Designing an antibody against a DsrE family protein

A phenylalanine on a helix of the target, a bacterial DsrE family protein, touches both chains of the starting antibody Fv. All structures and outcomes here are computed rather than measured, with each effect judged from the predicted interface.

Target sequence: MKKVAIFVHAGENELGRAVHGLLYAQEIHEAGGEVKLIFDGQGTLWIPRFEDPSHPMNPLYKKVKDLGVIEACEYCAGAFGAKEDIQKASIASVNEYEGHASIAKLISEDYQIITL

Starting antibody: VH: EVQLLESGGGLVQPGGSLRLSCAASGFTVSDYYMSWVRQAPGKGLEWVSSIRSNGGFTYYADSVKGRFTISRDNSKNTLYLQMNSLRAEDTAVYYCARVYEDYFGGGFGLDVWGQGTTVTVSS VL: QAVLTQPASLSASPGASASLTCTLRSGRSIKYYFVYWYQQKPGSPPQYLLRYFSDSSKQQGSGVPSRFSGSKDASANAGILLISGLQSEDEADYYCMIVRLMVRVFGGGTKLTVL

Computed backbone of the complex, before any changes:
């Protein structure tokens, strides 16, 4: 079974890249793959944006969220002031390397890495 | 030595426009998020706007959205604030400030401030 | 939209300690935010003092004396700036700030008088 970790670094003006993170995660999951969708850096701001029910991509976001595959970098969420919103959304925070997600751990666990 | 120097303040009528400049020395403006913060006479600090280090993506306080535009010119190492549709409540000293993020310390502090430039909006 | 409340003024004697509070309102919890502190003396721009998230995640500003320290009071939902060994030059306005979703929110400021 393929394991894929998708890191979303996309900035605020890069909606298409953030949405493709959601689309890739959904497709890989539907194909029976194991996927993690990790919002990282300024990408952590996409979680509060997509949680807004009025956001056009909220329905797709909610479907992917319901798969249980979304995580956020704890350090970066704090730096961008998104940490409370991410916690209230019940999104898991990861802090395995200096407060960040550990890419070396993912590689050692045979994840393929996609960055957006 | 790291310094920020604001200019372009003055007296303007309500509904008018003004452009503030902030010349940076001792560092490269495009490497940092930059901010404008204002302080009305006898009042506290109010954040106005910030601009990202790498693309010019911008953030605004609700009180100024649609009226103010933050920008920069990297060739001049200078930050700008274009202020349109000015109101009496925009009267303040305007500071530019550098945003610093310590990779391991987190958060976005305002570590270098300019001396400020005064904007007065009155009929 | 976050609201930070600071008392308008505080007085303390030289050599004593002052505890300046910064209370977060609007149903948000201070435990999720870095609290930034700024000092402003009359006629001068503000200057960065320190930030505090937790005892393991804090930073003193360059050249800021160790008698300035940050903490949080969870029961009051507040950030705290402690100034020990007060000196006459500590008389200033003090502002707290947080960042939420790239928006910066300042408290109203506390005028500290050293008598």
């Amino acid at each position: 079974m393929k394991k894929v970790a998708i890191f979303v670094h996309a900035g605020e003006n890069e909606l298409g890249r953030a949405v493709h993170g959601l689309l890739y995660a959904q497709e890989i999951h539907e194909a029976g793959g194991e996927v993690k969708l990790i919002f990282d850096g300024q990408g952590t701001l996409w979680i509060p944006r997509f949680e807004d029910p009025s956001h056009p991509m909220n329905p797709l976001y909610k479907k992917v969220k319901d798969l249980g595959v979304i995580e956020a970098c704890e350090y970066c969420a704090g730096a961008f002031g998104a940490k409370e919103d991410i916690q209230k959304a019940s999104i898991a925070s990861v802090n395995e390397y200096e407060g960040h997600a550990s890419i070396a751990k993912l590689i050692s666990e045979d994840y393929q890495i996609i960055t957006l | 030595e790291v310094q920020l120097l604001e200019s372009g303040g003055g007296l303007v009528q309500p509904g008018g426009s003004l452009r503030l400049s902030c010349a940076a020395s001792g560092f490269t403006v495009s490497d940092y998020y930059m901010s404008w913060v204002r302080q009305a006479p006898g009042k506290g600090l109010e954040w106005v706007s910030s601009i990202r280090s790498n693309g010019g993506f911008t953030y605004y306080a609700d009180s100024v959205k649609g009226r103010f535009t933050i920008s920069r010119d990297n060739s001049k190492n200078t930050l700008y604030l274009q202020m349109n549709s000015l109101r009496a409540e925009d009267t303040a000293v305007y500071y530019c400030a550098r945003v610093y993020e310590d990779y391991f310390g987190g958060g976005f502090g305002l570590d270098v401030w300019g001396q400020g430039t005064t904007v007065t909006v009155s009929s | 939209q976050a609201v930070l409340t600071q008392p308008a003024s505080l007085s303390a004697s030289p050599g004593a300690s002052a505890s300046l509070t910064c209370t977060l309102r609007s149903g948000r919890s201070i435990k999720y935010y870095f609290v930034y502190w700024y000092q402003q003396k009359p006629g001068s721009p503000p200057q960065y003092l320190l930030r505090y998230f937790s005892d393991s995640s804090k930073q003193q500003g360059s050249g800021v004396p160790s008698r300035f320290s940050g903490s949080k009071d969870a029961s009051a939902n507040a950030g705290i700036l402690l100034i020990s060994g007060l000196q006459s030059e500590d008389e200033a306005d003090y502002y707290c700030m947080i960042v939420r979703l790239m928006v910066r929110v300042f408290g109203g400021g506390t005028k500290l008088t050293v008598l």

Numbering runs sequentially along each chain, not by an antibody scheme. The phenylalanine, target Phe80, lies against heavy-chain Phe108 and exchanges backbone hydrogen bonds with light-chain Leu101 and Met102. The light chain also meets target Glu84 and Asp85, while the heavy chain reaches target Glu12 and Asn13. Each mutant is built from and compared with the incumbent, the best design so far.

The first mutant has tyrosine in place of heavy-chain Arg52 and isoleucine in place of light-chain Leu101. It ranks far worse. Arg52 hydrogen-bonds to target Gln42, and Leu101 nestles among target Leu45, Pro48, Ala82 and Asp85. Isoleucine branches closer to the backbone and may fit poorly there, but the mutant yields no reliable pose to check.

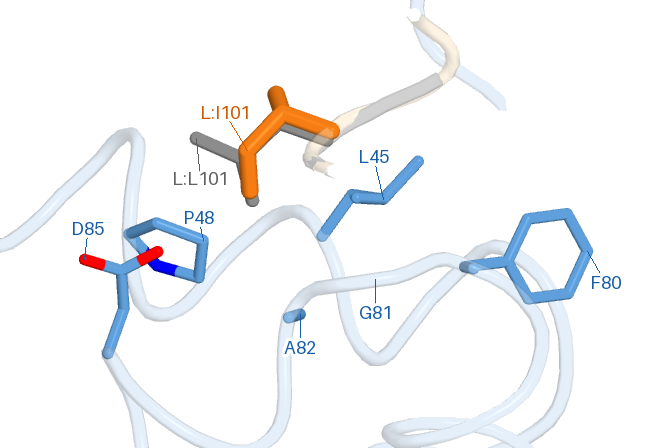
Isoleucine in place of light-chain Leu101 near target Leu45 and Pro48, with the old side chain gray, the new orange and target residues blue. The close-ups each come from a single predicted structure, whose polar contacts are dashed; the description keeps to bonds found in a majority of the models.

The second puts tyrosine in place of heavy-chain Phe57, asparagine in place of heavy-chain Tyr59, arginine in place of light-chain Tyr33 and phenylalanine in place of light-chain Leu101. It comes out far behind in the prediction, its placement uncertain. Tyr59 and Tyr33 hydrogen-bond to target Glu12 and Glu84 respectively, so lost bonds could contribute, as could crowding by a ring at position 101.

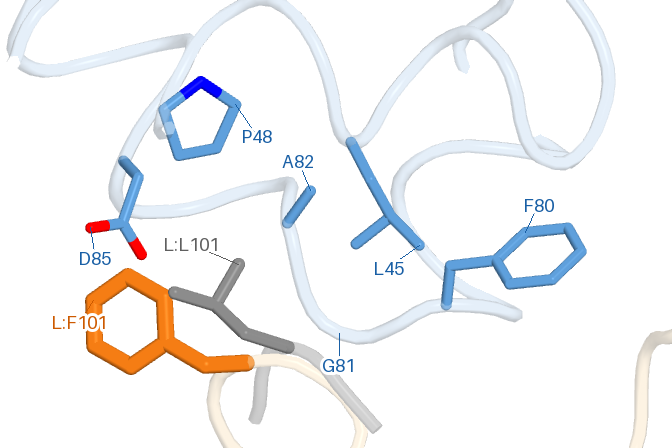
Phenylalanine in place of light-chain Leu101, overlaid on the earlier pose near target Leu45 and Ala82.

Next come four heavy-chain mutations: leucine in place of Arg52, tyrosine in place of Phe57, isoleucine in place of Val99 and alanine in place of Gly106. Together they are predicted to boost binding greatly. Ala106 rests on target Tyr75, which glycine only grazes, and Tyr57 keeps a ring against target Glu12 and Asn13. Leu52 gives up the hydrogen bond to target Gln42, while position 99 still makes no steady contact. Alanine may add packing and stiffen its loop, but no mutation can be credited alone. All four pass into the new incumbent.

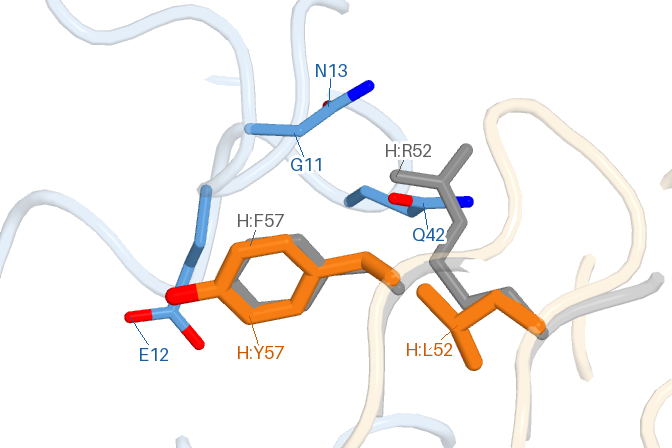
Tyrosine and leucine in place of heavy-chain Phe57 and Arg52, near target Glu12, Asn13 and Gln42.

Serine, glutamine and valine in place of heavy-chain Asn54, Tyr57 and Phe108, with threonine in place of light-chain Arg100, rank far worse. No dependable pose emerges. Possible costs include the rings covering target Glu12, Asn13, Ala79 and Phe80, and the salt bridge from Arg100 to target Asp85.

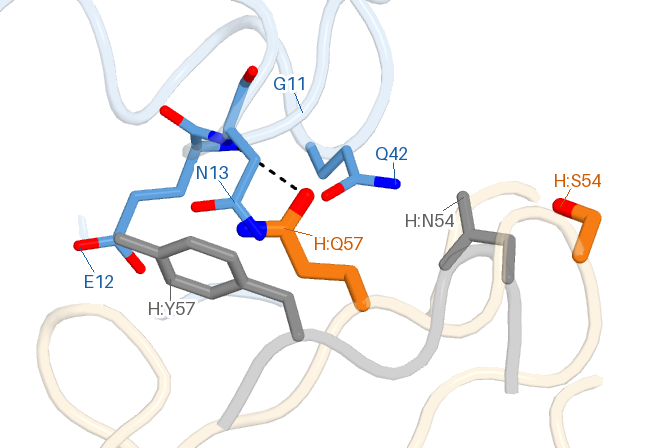
Glutamine and serine in place of heavy-chain Tyr57 and Asn54, near target Glu12, Asn13 and Gln42.

A mutant with asparagine in place of both heavy-chain Leu52 and light-chain Arg100 is predicted to destabilize the complex severely. Position 52 loses only a glancing contact with target Gln42. Position 100 loses its salt bridge to target Asp85 and merely brushes target Phe80 and Gly81, making the missing charge the likelier cause.

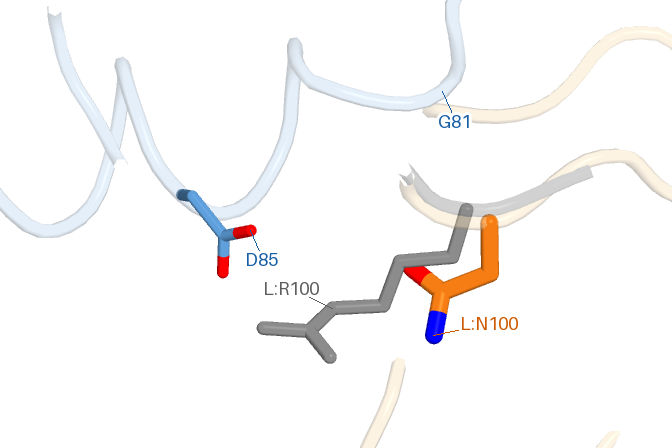
Asparagine in place of light-chain Arg100, near target Gly81 and Asp85.

With asparagine in place of heavy-chain Tyr57, light-chain Phe34 and light-chain Leu101, plus alanine in place of heavy-chain Phe104, the design ranks far worse. It cannot be placed with confidence. In the incumbent, Phe104 covers target Tyr75 and His100, and Phe34 covers target Gly78 and Ala79. Making four packing residues small or polar probably removes too much hydrophobic surface.

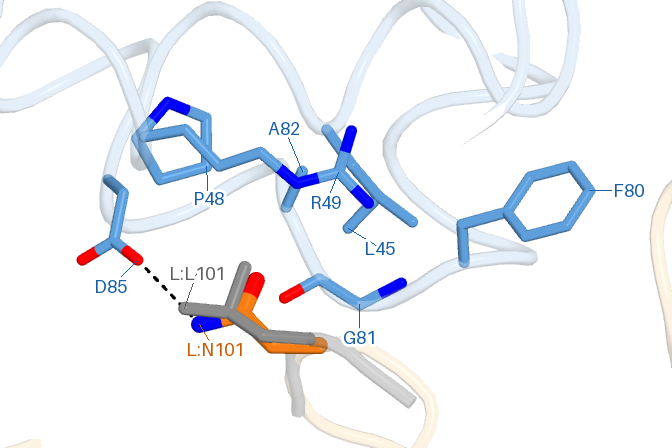
Asparagine in place of light-chain Leu101, near target Leu45, Pro48 and Ala82.

Tyrosine in place of heavy-chain Phe104 and lysine in place of light-chain Ser29 leave the ranking essentially unchanged, and the incumbent stays. The new ring still lies on target Tyr75 and His100. Position 29 keeps its backbone hydrogen bond to target Glu84, which may explain why such a different side chain is tolerated.

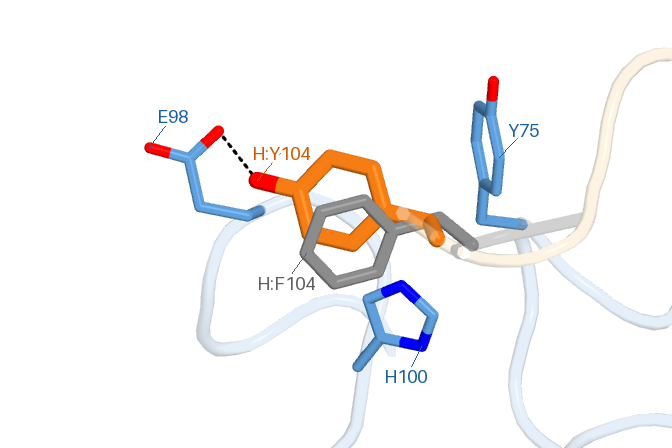
Tyrosine in place of heavy-chain Phe104, near target Tyr75 and His100.

In the light chain, phenylalanine in place of Tyr33 and leucine in place of Met102 are predicted to diminish binding sharply. Without its hydroxyl, residue 33 loses the hydrogen bond to target Glu84, and the packing there goes too. Leu102 still touches target Leu45 and Phe80 but lacks the backbone bond. Contacts also shift elsewhere, yet these two lost bonds offer a plausible reason why conservative changes cost so much.

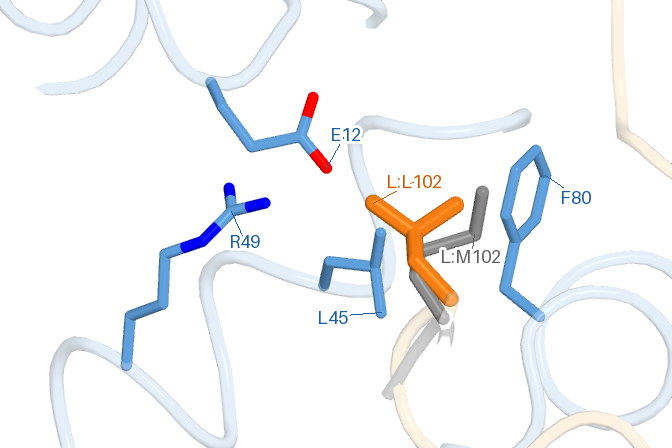
Leucine in place of light-chain Met102, near target Leu45 and Phe80.

Another mutant carries phenylalanine and threonine in place of heavy-chain Ala106 and Phe108, and histidine and arginine in place of light-chain Arg28 and Tyr33. It ranks worse. Phe106 reaches target Tyr75 and Cys76, and Arg33 takes over from Arg28 in forming a salt bridge to target Glu84. However, Thr108 leaves target Ala79 and Phe80, and light-chain Leu101 loses its backbone bond to target Gly81. The losses apparently outweigh the gains.

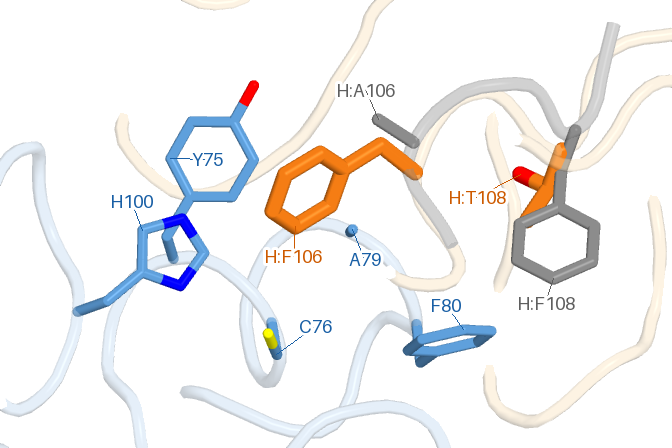
Phenylalanine and threonine in place of heavy-chain Ala106 and Phe108 near target Tyr75 and Phe80, with the old binder overlaid on the new pose.

Aspartate in place of heavy-chain Gly55, paired with tyrosine in place of light-chain Phe34, comes out ahead in the prediction. Where glycine only skims target Asn13, Asp55 packs against it and makes both backbone and side-chain hydrogen bonds, a carboxylate being a natural partner for an amide. Tyr34 stays on target Gly78 but leaves Ala79, and heavy-chain Ala106 slips off target Tyr75. Asp55 seems the likelier contributor, though it is not tested alone. Both mutations join the incumbent.

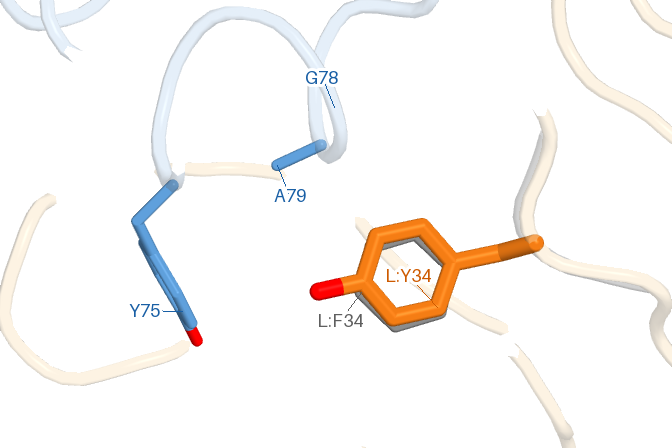
Tyrosine in place of light-chain Phe34, near target Gly78 and Ala79.

Leucine in place of heavy-chain Tyr59, with tyrosine, threonine and alanine in place of light-chain Arg28, Ser29 and Tyr32, comes out behind in the prediction. Leu59 loses touch with target Glu12, Tyr28 cannot form the salt bridge to target Glu84, and Ala32 falls short of target Lys83 and Gln87. New hydrogen bonds, including one from Thr29 to target Glu84, seem not to compensate.

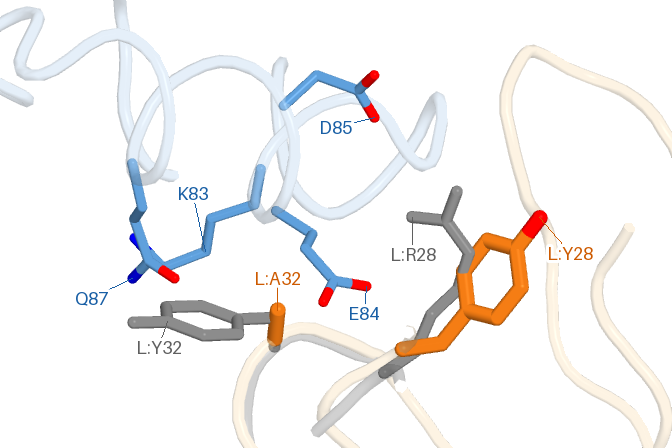
Alanine and tyrosine in place of light-chain Tyr32 and Arg28, near target Lys83, Glu84 and Gln87.

Proline in place of heavy-chain Asp55 and glutamate in place of light-chain Leu101 are predicted to destabilize the complex greatly. The pose is unresolved, but proline cannot mimic aspartate's bonding to target Asn13, and glutamate would put a negative charge beside the target's nonpolar Leu45 and acidic Asp85.

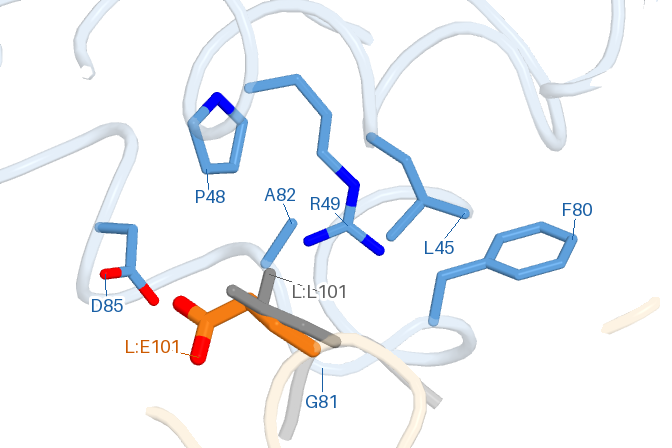
Glutamate in place of light-chain Leu101, overlaid on the earlier pose near target Leu45 and Asp85.

A light chain with arginine in place of Ser29 and glutamate in place of Arg100 ranks far worse, with no trustworthy pose. Since position 29 tolerates lysine, suspicion falls on position 100, where attraction to target Asp85 would become repulsion.

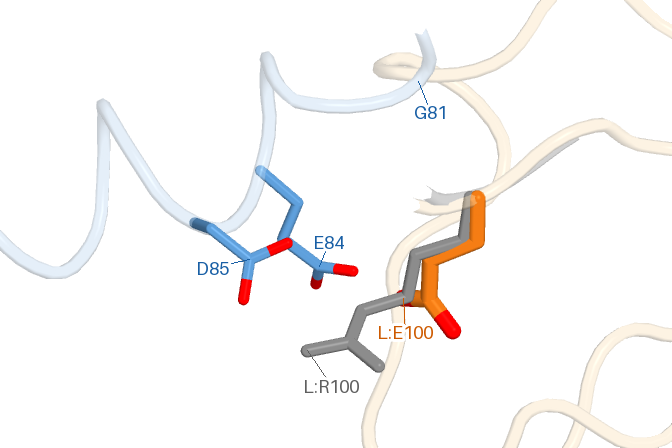
Glutamate in place of light-chain Arg100, overlaid on the earlier pose near target Glu84 and Asp85.

Aspartate in place of heavy-chain Ala106 and isoleucine in place of light-chain Leu101 come out far behind in the prediction. The arrangement is too uncertain to show why. Ala106 now lies against target Phe80, an unpromising neighbor for a charge, and isoleucine may disturb the backbone bonds to target Phe80 and Gly81.

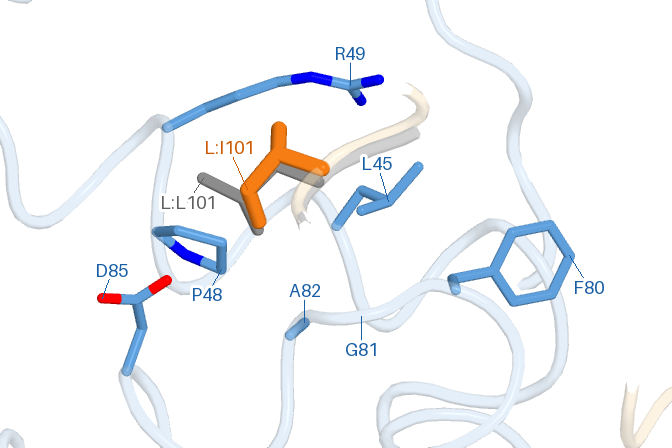
Isoleucine in place of light-chain Leu101, near target Phe80 and Gly81.

The best design overall carries heavy-chain Leu52, Asp55, Tyr57, Ile99 and Ala106, with light-chain Tyr34. It ranks far better than the start, and its predicted interface is moderately confident.

Final antibody: VH: EVQLLESGGGLVQPGGSLRLSCAASGFTVSDYYMSWVRQAPGKGLEWVSSILSNDGYTYYADSVKGRFTISRDNSKNTLYLQMNSLRAEDTAVYYCARIYEDYFGAGFGLDVWGQGTTVTVSS VL: QAVLTQPASLSASPGASASLTCTLRSGRSIKYYYVYWYQQKPGSPPQYLLRYFSDSSKQQGSGVPSRFSGSKDASANAGILLISGLQSEDEADYYCMIVRLMVRVFGGGTKLTVL

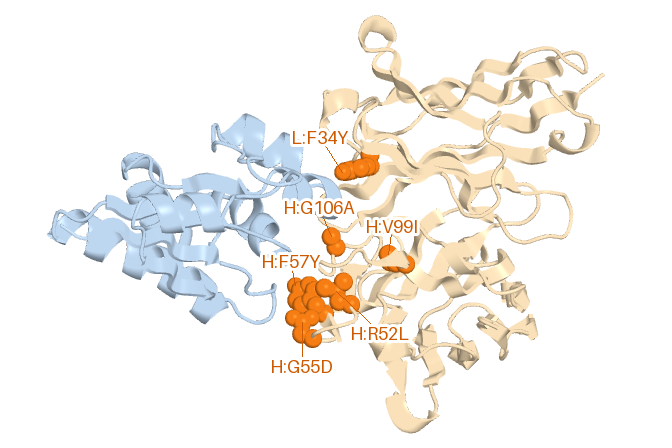
The whole final complex, with the target pale blue, the binder pale orange and changed side chains as orange spheres.

Against this target, the predictions favor light-chain leucine at 101 and methionine at 102, packed against target Leu45 and bonded to the backbone around target Phe80. For the acidic target Glu84 and Asp85, they favor light-chain arginines at 28 and 100, with tyrosines at 32 and 33. In the heavy chain, they favor aromatic rings at 104 and 108 around target Tyr75, a small nonpolar residue at 106, and Asp55, Tyr57 and Tyr59 facing target Glu12 and Asn13. Heavy-chain 104 tolerates tyrosine and light-chain 29 tolerates lysine.

The predictions disfavor replacing light-chain Leu101, removing or reversing the charge of light-chain Arg100, and trading interface rings for small side chains. Because every mutant combines mutations, each single-position preference remains an inference.